The target is a NUDIX family hydrolase from Candidatus Nomurabacteria.

Target sequence: MSSERHQIYSAVYGILRKDNKVFLMRRFNTGYRDGFLTLPAGHIEKDELPRETMLRELREEIGIICNPESIIGVHAMHRMSGSDRTYVDYYFEISKYEGEPENKEPGKCDQIGWYDEKNLPENTLLHIKTVLGFIKNKIPISGMRKMD

Starting binder sequence: SGVELEGLPYLSLKAAKKFLRNFKKQLKLNKKDKEIADEYRSMIKQAEEQIQLKKDAGITEADDGDDDDQ

All structures and changes in binding described here are computed predictions, not measurements.

## Step 1: Positions 1, 3 and 39

What do Ser1→Tyr, Val3→Ala and Glu39→Gln do to the starting binder?

Prediction: Together they strengthen binding, and this design becomes the parent sequence. Tyr1 rests against the target's Asp148, while the smaller Ala3, in the binder's strand, gives up packing on Met144. In the second helix, Gln39 keeps its contact with the target's Leu126 and adds Lys146, but loses the salt bridge to Arg33. The binder's Asp33 now pairs with that arginine, and Ile36 packs against it. No single mutation can be credited.

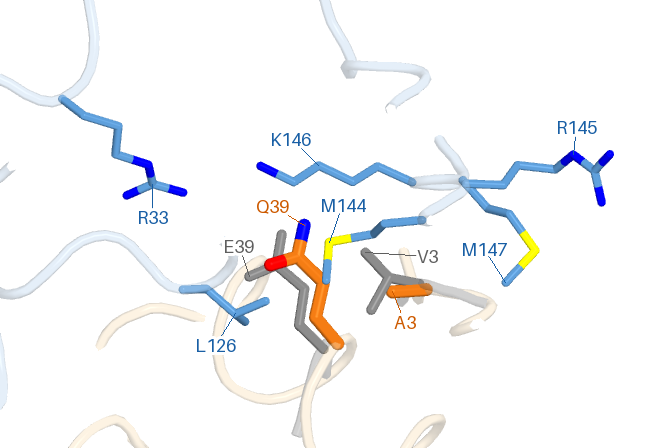
Val3→Ala and Glu39→Gln, with old side chains in gray, new ones in orange and target residues, including Arg33, Leu126 and Met144, in blue. In every panel, a dashed line is a polar contact in that particular model; some don't hold up in repeat predictions, and the text doesn't count them.

## Step 2: Positions 6, 15 and 35

How does the binder respond to Glu6→Tyr, Ala15→Glu and Glu35→Arg?

Prediction: It ranks far lower, with no reliable placement on the target. In the parent sequence, Glu6 hydrogen-bonds backbone to backbone with the target's Gly143, Ala15 grazes Asn137, and Glu35 forms a salt bridge with Arg33. Putting arginine opposite arginine could cause repulsion, though the other mutations may also contribute.

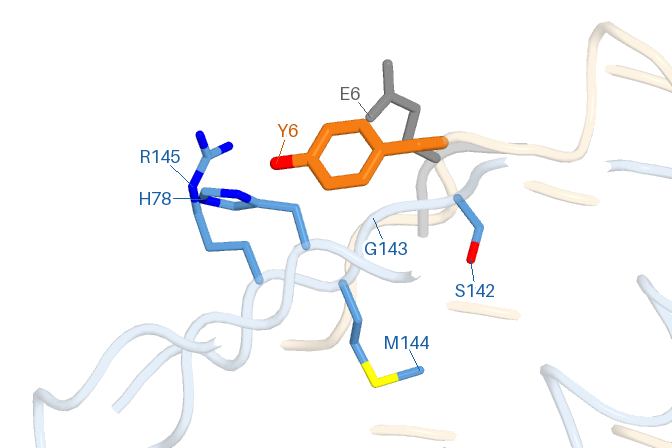
Glu6→Tyr laid onto the parent's pose, near the target's Ser142, Gly143 and Met144.

## Step 3: Position 19

What is the effect of Phe19→Met in the binder's first helix?

Prediction: Binding weakens sharply. Phe19 lies against the target's Gly133 and Phe134, whereas Met19 holds only Phe134. Glycine leaves a helix surface open for close packing, and in this setting a flat ring may cover it better than a flexible chain.

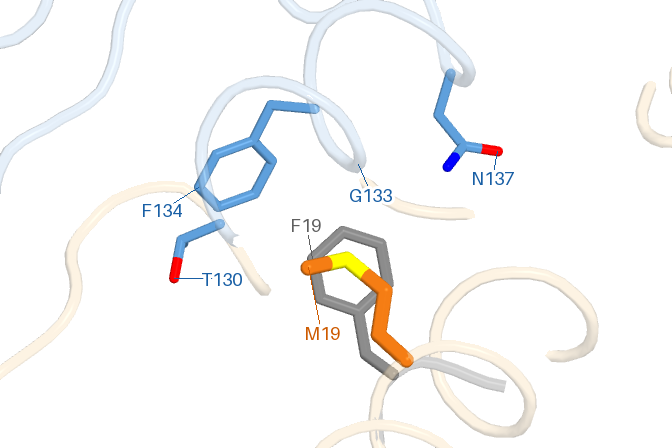
Phe19→Met beside the target's Gly133 and Phe134.

## Step 4: Positions 19, 26 and 35

What if Phe19→Met comes with Gln26→Ala and Glu35→Trp?

Prediction: The design ranks much lower, and its position on the target is uncertain. Ala26 cannot make glutamine's side-chain hydrogen bond to the target's Lys129, and Trp35 has no charge to pair with Arg33. Since Met19 alone is already costly, the effect of these other changes is unclear.

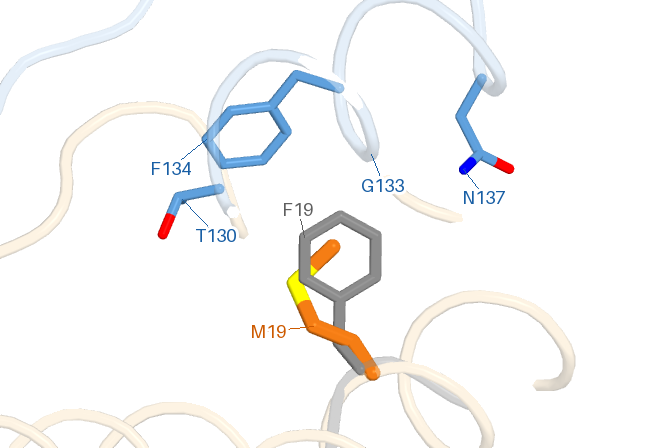
Phe19→Met superimposed on the parent's pose, by the target's Gly133 and Phe134.

## Step 5: Positions 2, 36 and 70

How do Gly2→Trp, Ile36→Glu and Gln70→Glu affect the binder?

Prediction: They weaken binding greatly. Trp2 retains the backbone hydrogen bond to the target's Met147, but Glu70 loses the tail's contact with Lys136. Glu36 gives up isoleucine's packing against the target's Arg33 and Phe36, and the binder's Glu35 loses its salt bridge. A charged group may suit this partly nonpolar spot poorly.

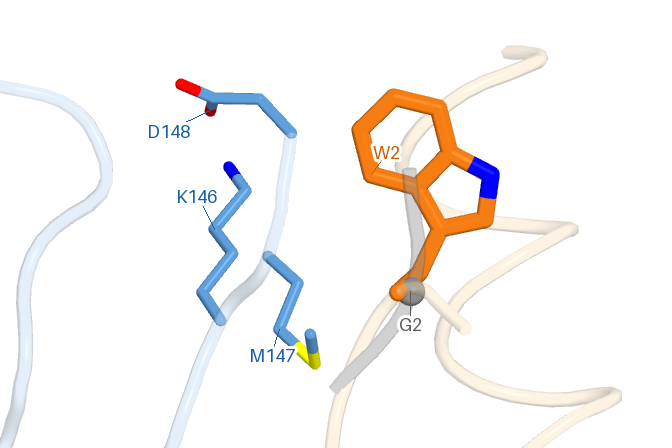
Gly2→Trp near the target's Lys146, Met147 and Asp148.

## Step 6: Positions 1, 3 and 19

What happens when the reversions Tyr1→Ser and Ala3→Val accompany Phe19→Met?

Prediction: The result ranks far below the parent sequence. Ser1 loses the target's Asp148, while Val3 packs on Leu126 and Met144. The binder's Leu29 leaves Glu122, and both Asp33 and Ile36 let go of the target's Arg33. Met19 reaches both Gly133 and Phe134 here, so keeping those contacts is evidently not enough.

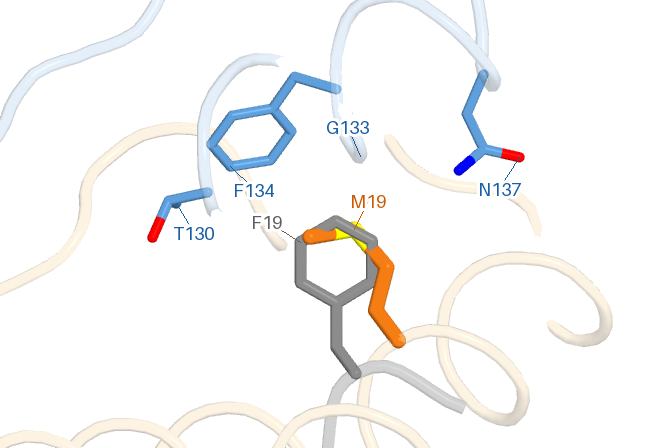
Phe19→Met with the target's Thr130, Gly133, Phe134 and Asn137.

## Step 7: Position 69

What does Asp69→Glu do in the binder's acidic tail?

Prediction: Binding is essentially unchanged, and the parent sequence stays. Asp69 only brushes the target's Lys136, and Glu69 finds no lasting partner. Keeping the same charge at such a loosely attached position probably alters little.

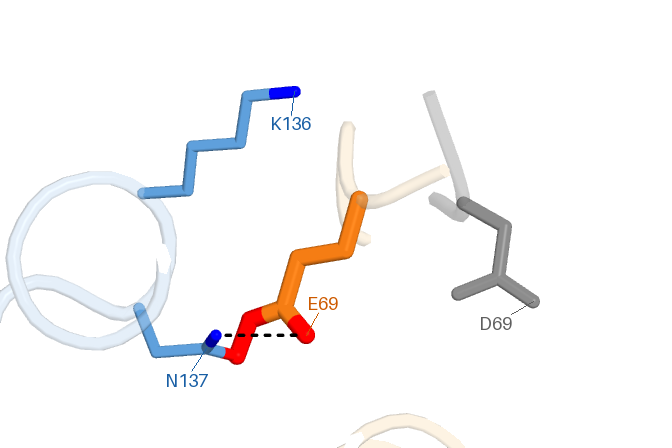
Asp69→Glu near the target's Lys136 and Asn137.

## Step 8: Positions 11, 25 and 69

How does the binder fare with Leu11→Ile, Lys25→Met and Asp69→Glu?

Prediction: It ranks far lower and has no dependable bound pose. Glu69 is neutral alone, which points toward the other mutations. Lys25 only skims the target's Asn119, but Leu11, in a loop, nestles against Phe134, Asn137 and Ile139. Isoleucine branches closer to the backbone and may fit there poorly, though Met25 cannot be ruled out.

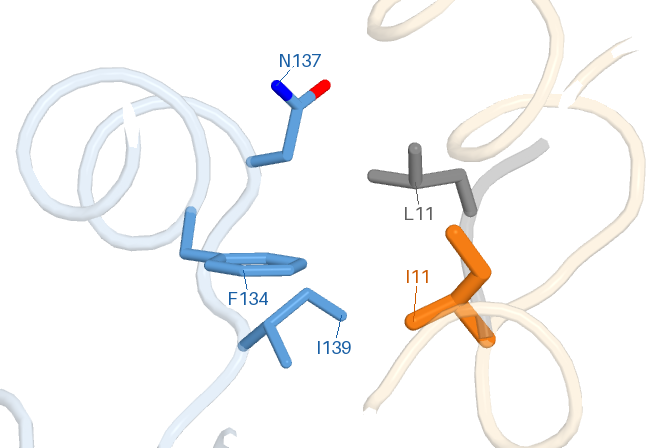
Leu11→Ile among the target's Phe134, Asn137 and Ile139.

## Step 9: Position 33

What follows from Asp33→His in the loop between the binder's helices?

Prediction: Binding weakens. Aspartate forms a salt bridge with the target's Arg33, while the mostly uncharged histidine makes no stable contact. The binder's Ile36 also loses its packing on that arginine, suggesting that the charge pair helps hold it in place.

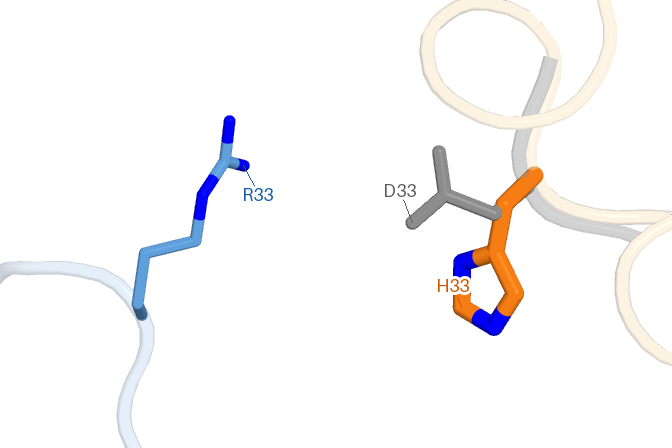
The binder's Asp33→His beside the target's Arg33.

## Step 10: Positions 4, 6 and 25

Where do Glu4→Tyr, Glu6→Ala and Lys25→Arg leave the design?

Prediction: It falls far down the ranking. Tyr4 and Ala6 preserve the strand's backbone hydrogen bonds to the target's Arg145 and Gly143, and Arg25, like lysine, hardly reaches Asn119. The salt bridge from position 4 to Arg145 disappears, however. That is a plausible cause, as is the overall loss of negative charge.

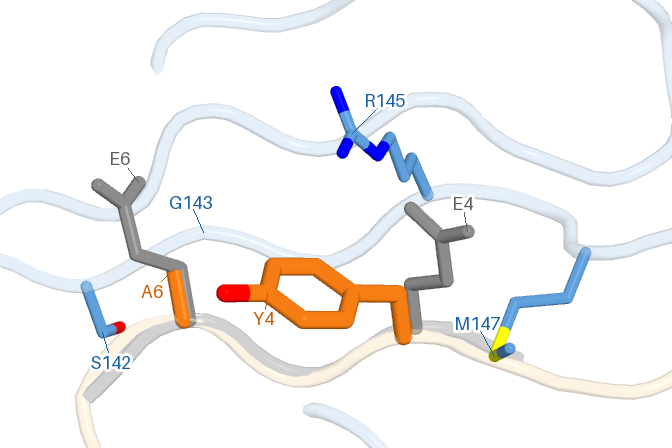
Glu4→Tyr and Glu6→Ala along the target's Gly143, Arg145 and Met147.

## Step 11: Position 26

What comes of Gln26→Asn in the binder's first helix?

Prediction: Binding strengthens, and this becomes the new parent sequence. Asn26 is shorter by a methylene group but still hydrogen-bonds to and packs against the target's Lys129. The binder's Tyr40 loses its own hydrogen bond to that lysine. The shorter amide may fit more snugly, but the contacts do not explain the gain.

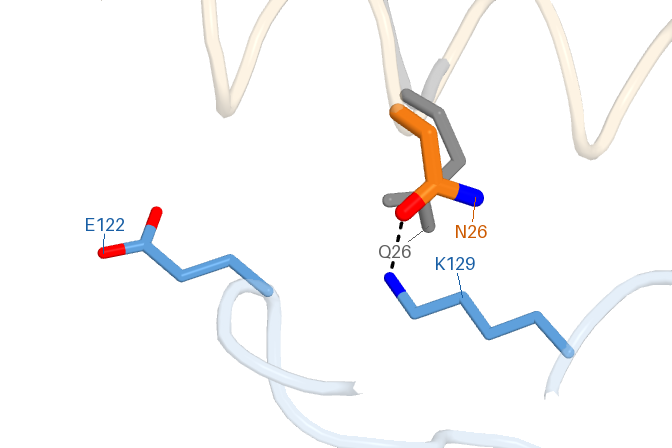
Gln26→Asn near the target's Glu122 and Lys129.

## Step 12: Positions 9, 19 and 40

How do Pro9→Glu, Phe19→Met and Tyr40→Trp act together?

Prediction: The design ranks higher and takes over as the parent sequence. In the second helix, the larger Trp40 ring keeps the target's Leu126 and adds packing on Lys129. Met19 contacts Gly133 and Phe134. Position 9 has no steady partner before or after, yet the binder's Leu8, Tyr10 and Ala15 now pack on Phe134, Ile139 and Asn137, respectively. Removing proline may let the loop settle closer.

Met19 is costly alone in step 3, so its effect appears to depend on the surrounding sequence. This gain cannot be assigned to any one mutation.

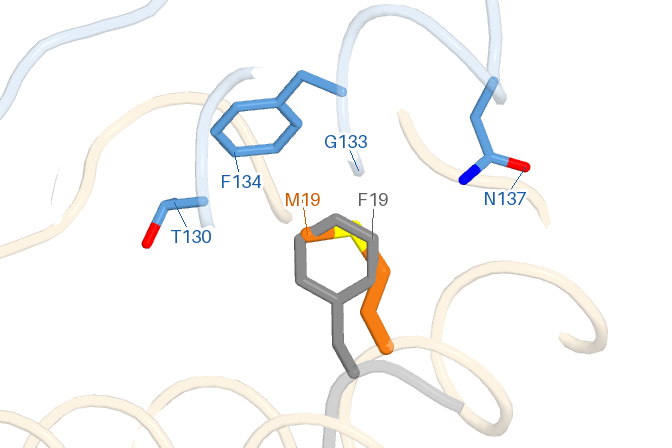
Phe19→Met facing the target's Gly133, Phe134 and Asn137.

## Step 13: Positions 1, 5 and 36

What do Tyr1→His, Leu5→Pro and Ile36→Phe do to the binder?

Prediction: They weaken binding severely. Leu5 reaches from the strand to the target's Thr130, Phe134 and Met144, but Pro5 keeps only Met144. Proline also restricts the backbone and may distort the strand, consistent with Glu4 losing its salt bridge to Arg145. His1 loses an already faint contact, and the new phenylalanine retains isoleucine's partners, making Pro5 the likeliest cause.

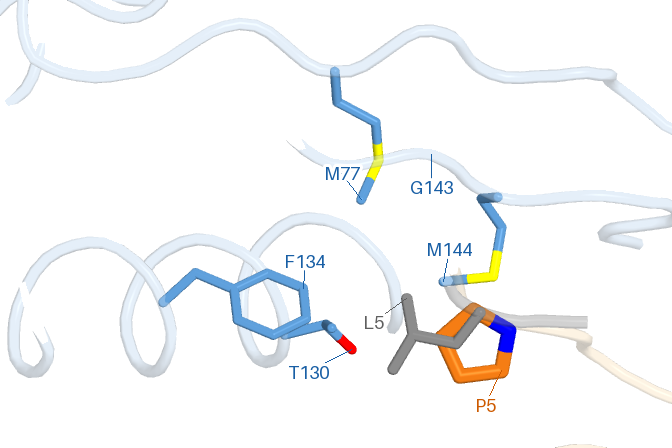
Leu5→Pro by the target's Thr130, Phe134 and Met144.

## Step 14: Positions 1, 18 and 29

What is the outcome of Tyr1→Lys, Lys18→Asp and Leu29→Asn?

Prediction: The design ranks lower. Lys1 gains a backbone hydrogen bond with the target's Asp148. In the first helix, Asp18 gains a salt bridge to Lys136 and a hydrogen bond to Asn137, while Asn29 still contacts Glu122. However, the binder's Asp33 and Ile36 both lose the target's Arg33. These losses, or the removal of leucine's nonpolar surface, may outweigh the new polar contacts.

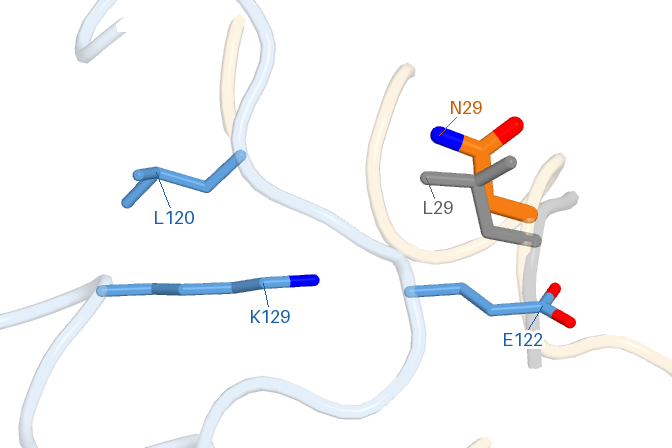
Leu29→Asn near the target's Leu120, Glu122 and Lys129.

## Step 15: Position 4

How does Glu4→Asp affect the binder's strand?

Prediction: The ranking is about level, so the parent sequence is retained. Asp4 preserves the backbone hydrogen bond and salt bridge with the target's Arg145, along with packing on Arg145 and Met147. Taken with step 10, this suggests that charge matters more here than side-chain length.

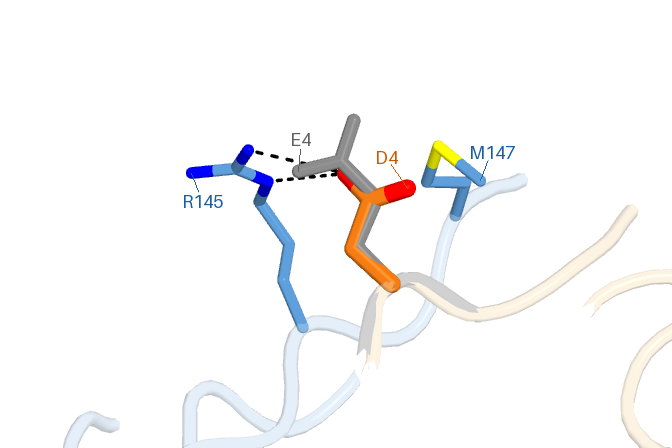
Glu4→Asp alongside the target's Arg145 and Met147.

## Step 16: Positions 3, 36 and 69

What results from Ala3→Gln, Ile36→Glu and Asp69→Asn?

Prediction: Binding is much weaker. Gln3 packs on the target's Met144 and hydrogen-bonds to the Arg145 backbone, while Asn69 loses a marginal contact with Lys118. Glu36 forms a salt bridge with the target's Arg33, but the binder's Asp33 and Glu35 lose theirs, and isoleucine's packing on the target's Phe36 is gone. The added acid may simply compete with its neighbours for the arginine, though Glu36 is never tested alone.

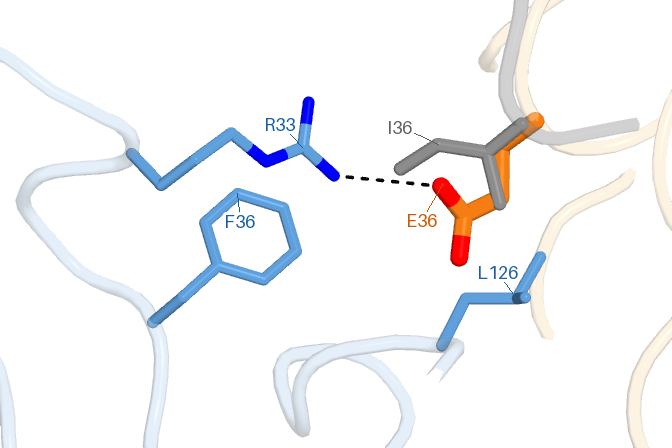
Ile36→Glu next to the target's Arg33, Phe36 and Leu126.

## What the predictions favor

The best design comes from step 12. It carries Ser1→Tyr, Val3→Ala, Pro9→Glu, Phe19→Met, Gln26→Asn, Glu39→Gln and Tyr40→Trp, and ranks far above the start, with a confidently modelled interface.

Final binder sequence: YGAELEGLEYLSLKAAKKMLRNFKKNLKLNKKDKEIADQWRSMIKQAEEQIQLKKDAGITEADDGDDDDQ

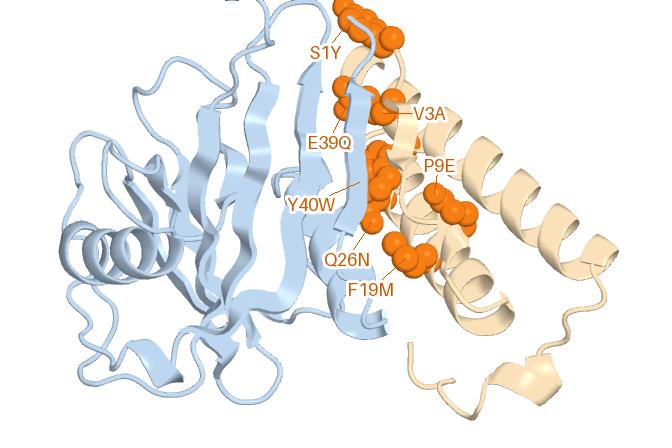
The whole final complex, with the target in pale blue, the binder in pale orange and side chains that differ from the start as orange spheres.

The predictions favor a binder whose positions 2, 4 and 6 pair through the backbone with the target's Met147, Arg145 and Gly143. An acid suits position 4, whether glutamate or aspartate.

The target's surface around Gly133, Phe134 and Ile139 calls for nonpolar side chains, supplied by the binder's Leu5, Leu8, Tyr10, Leu11 and position 19. Methionine at 19 is favored only in the design that also has Glu9, Asn26 and Trp40. Around the target's Leu126 and Lys129, the preferred set is a short amide at binder position 26, with Gln39, Trp40 and Met43 for packing. The target's Arg33 is best met by acids at binder positions 33 and 35, with nonpolar Ile36 beside them.

The predictions argue against removing the charge at position 33. Less certainly, because these mutations come in groups, they disfavor losing the acid at 4 or 35, proline at 5, isoleucine at 11 and glutamate at 36. Position 69 in the tail appears to contribute little, and extra polar contacts do not ensure stronger predicted binding when established ones are lost.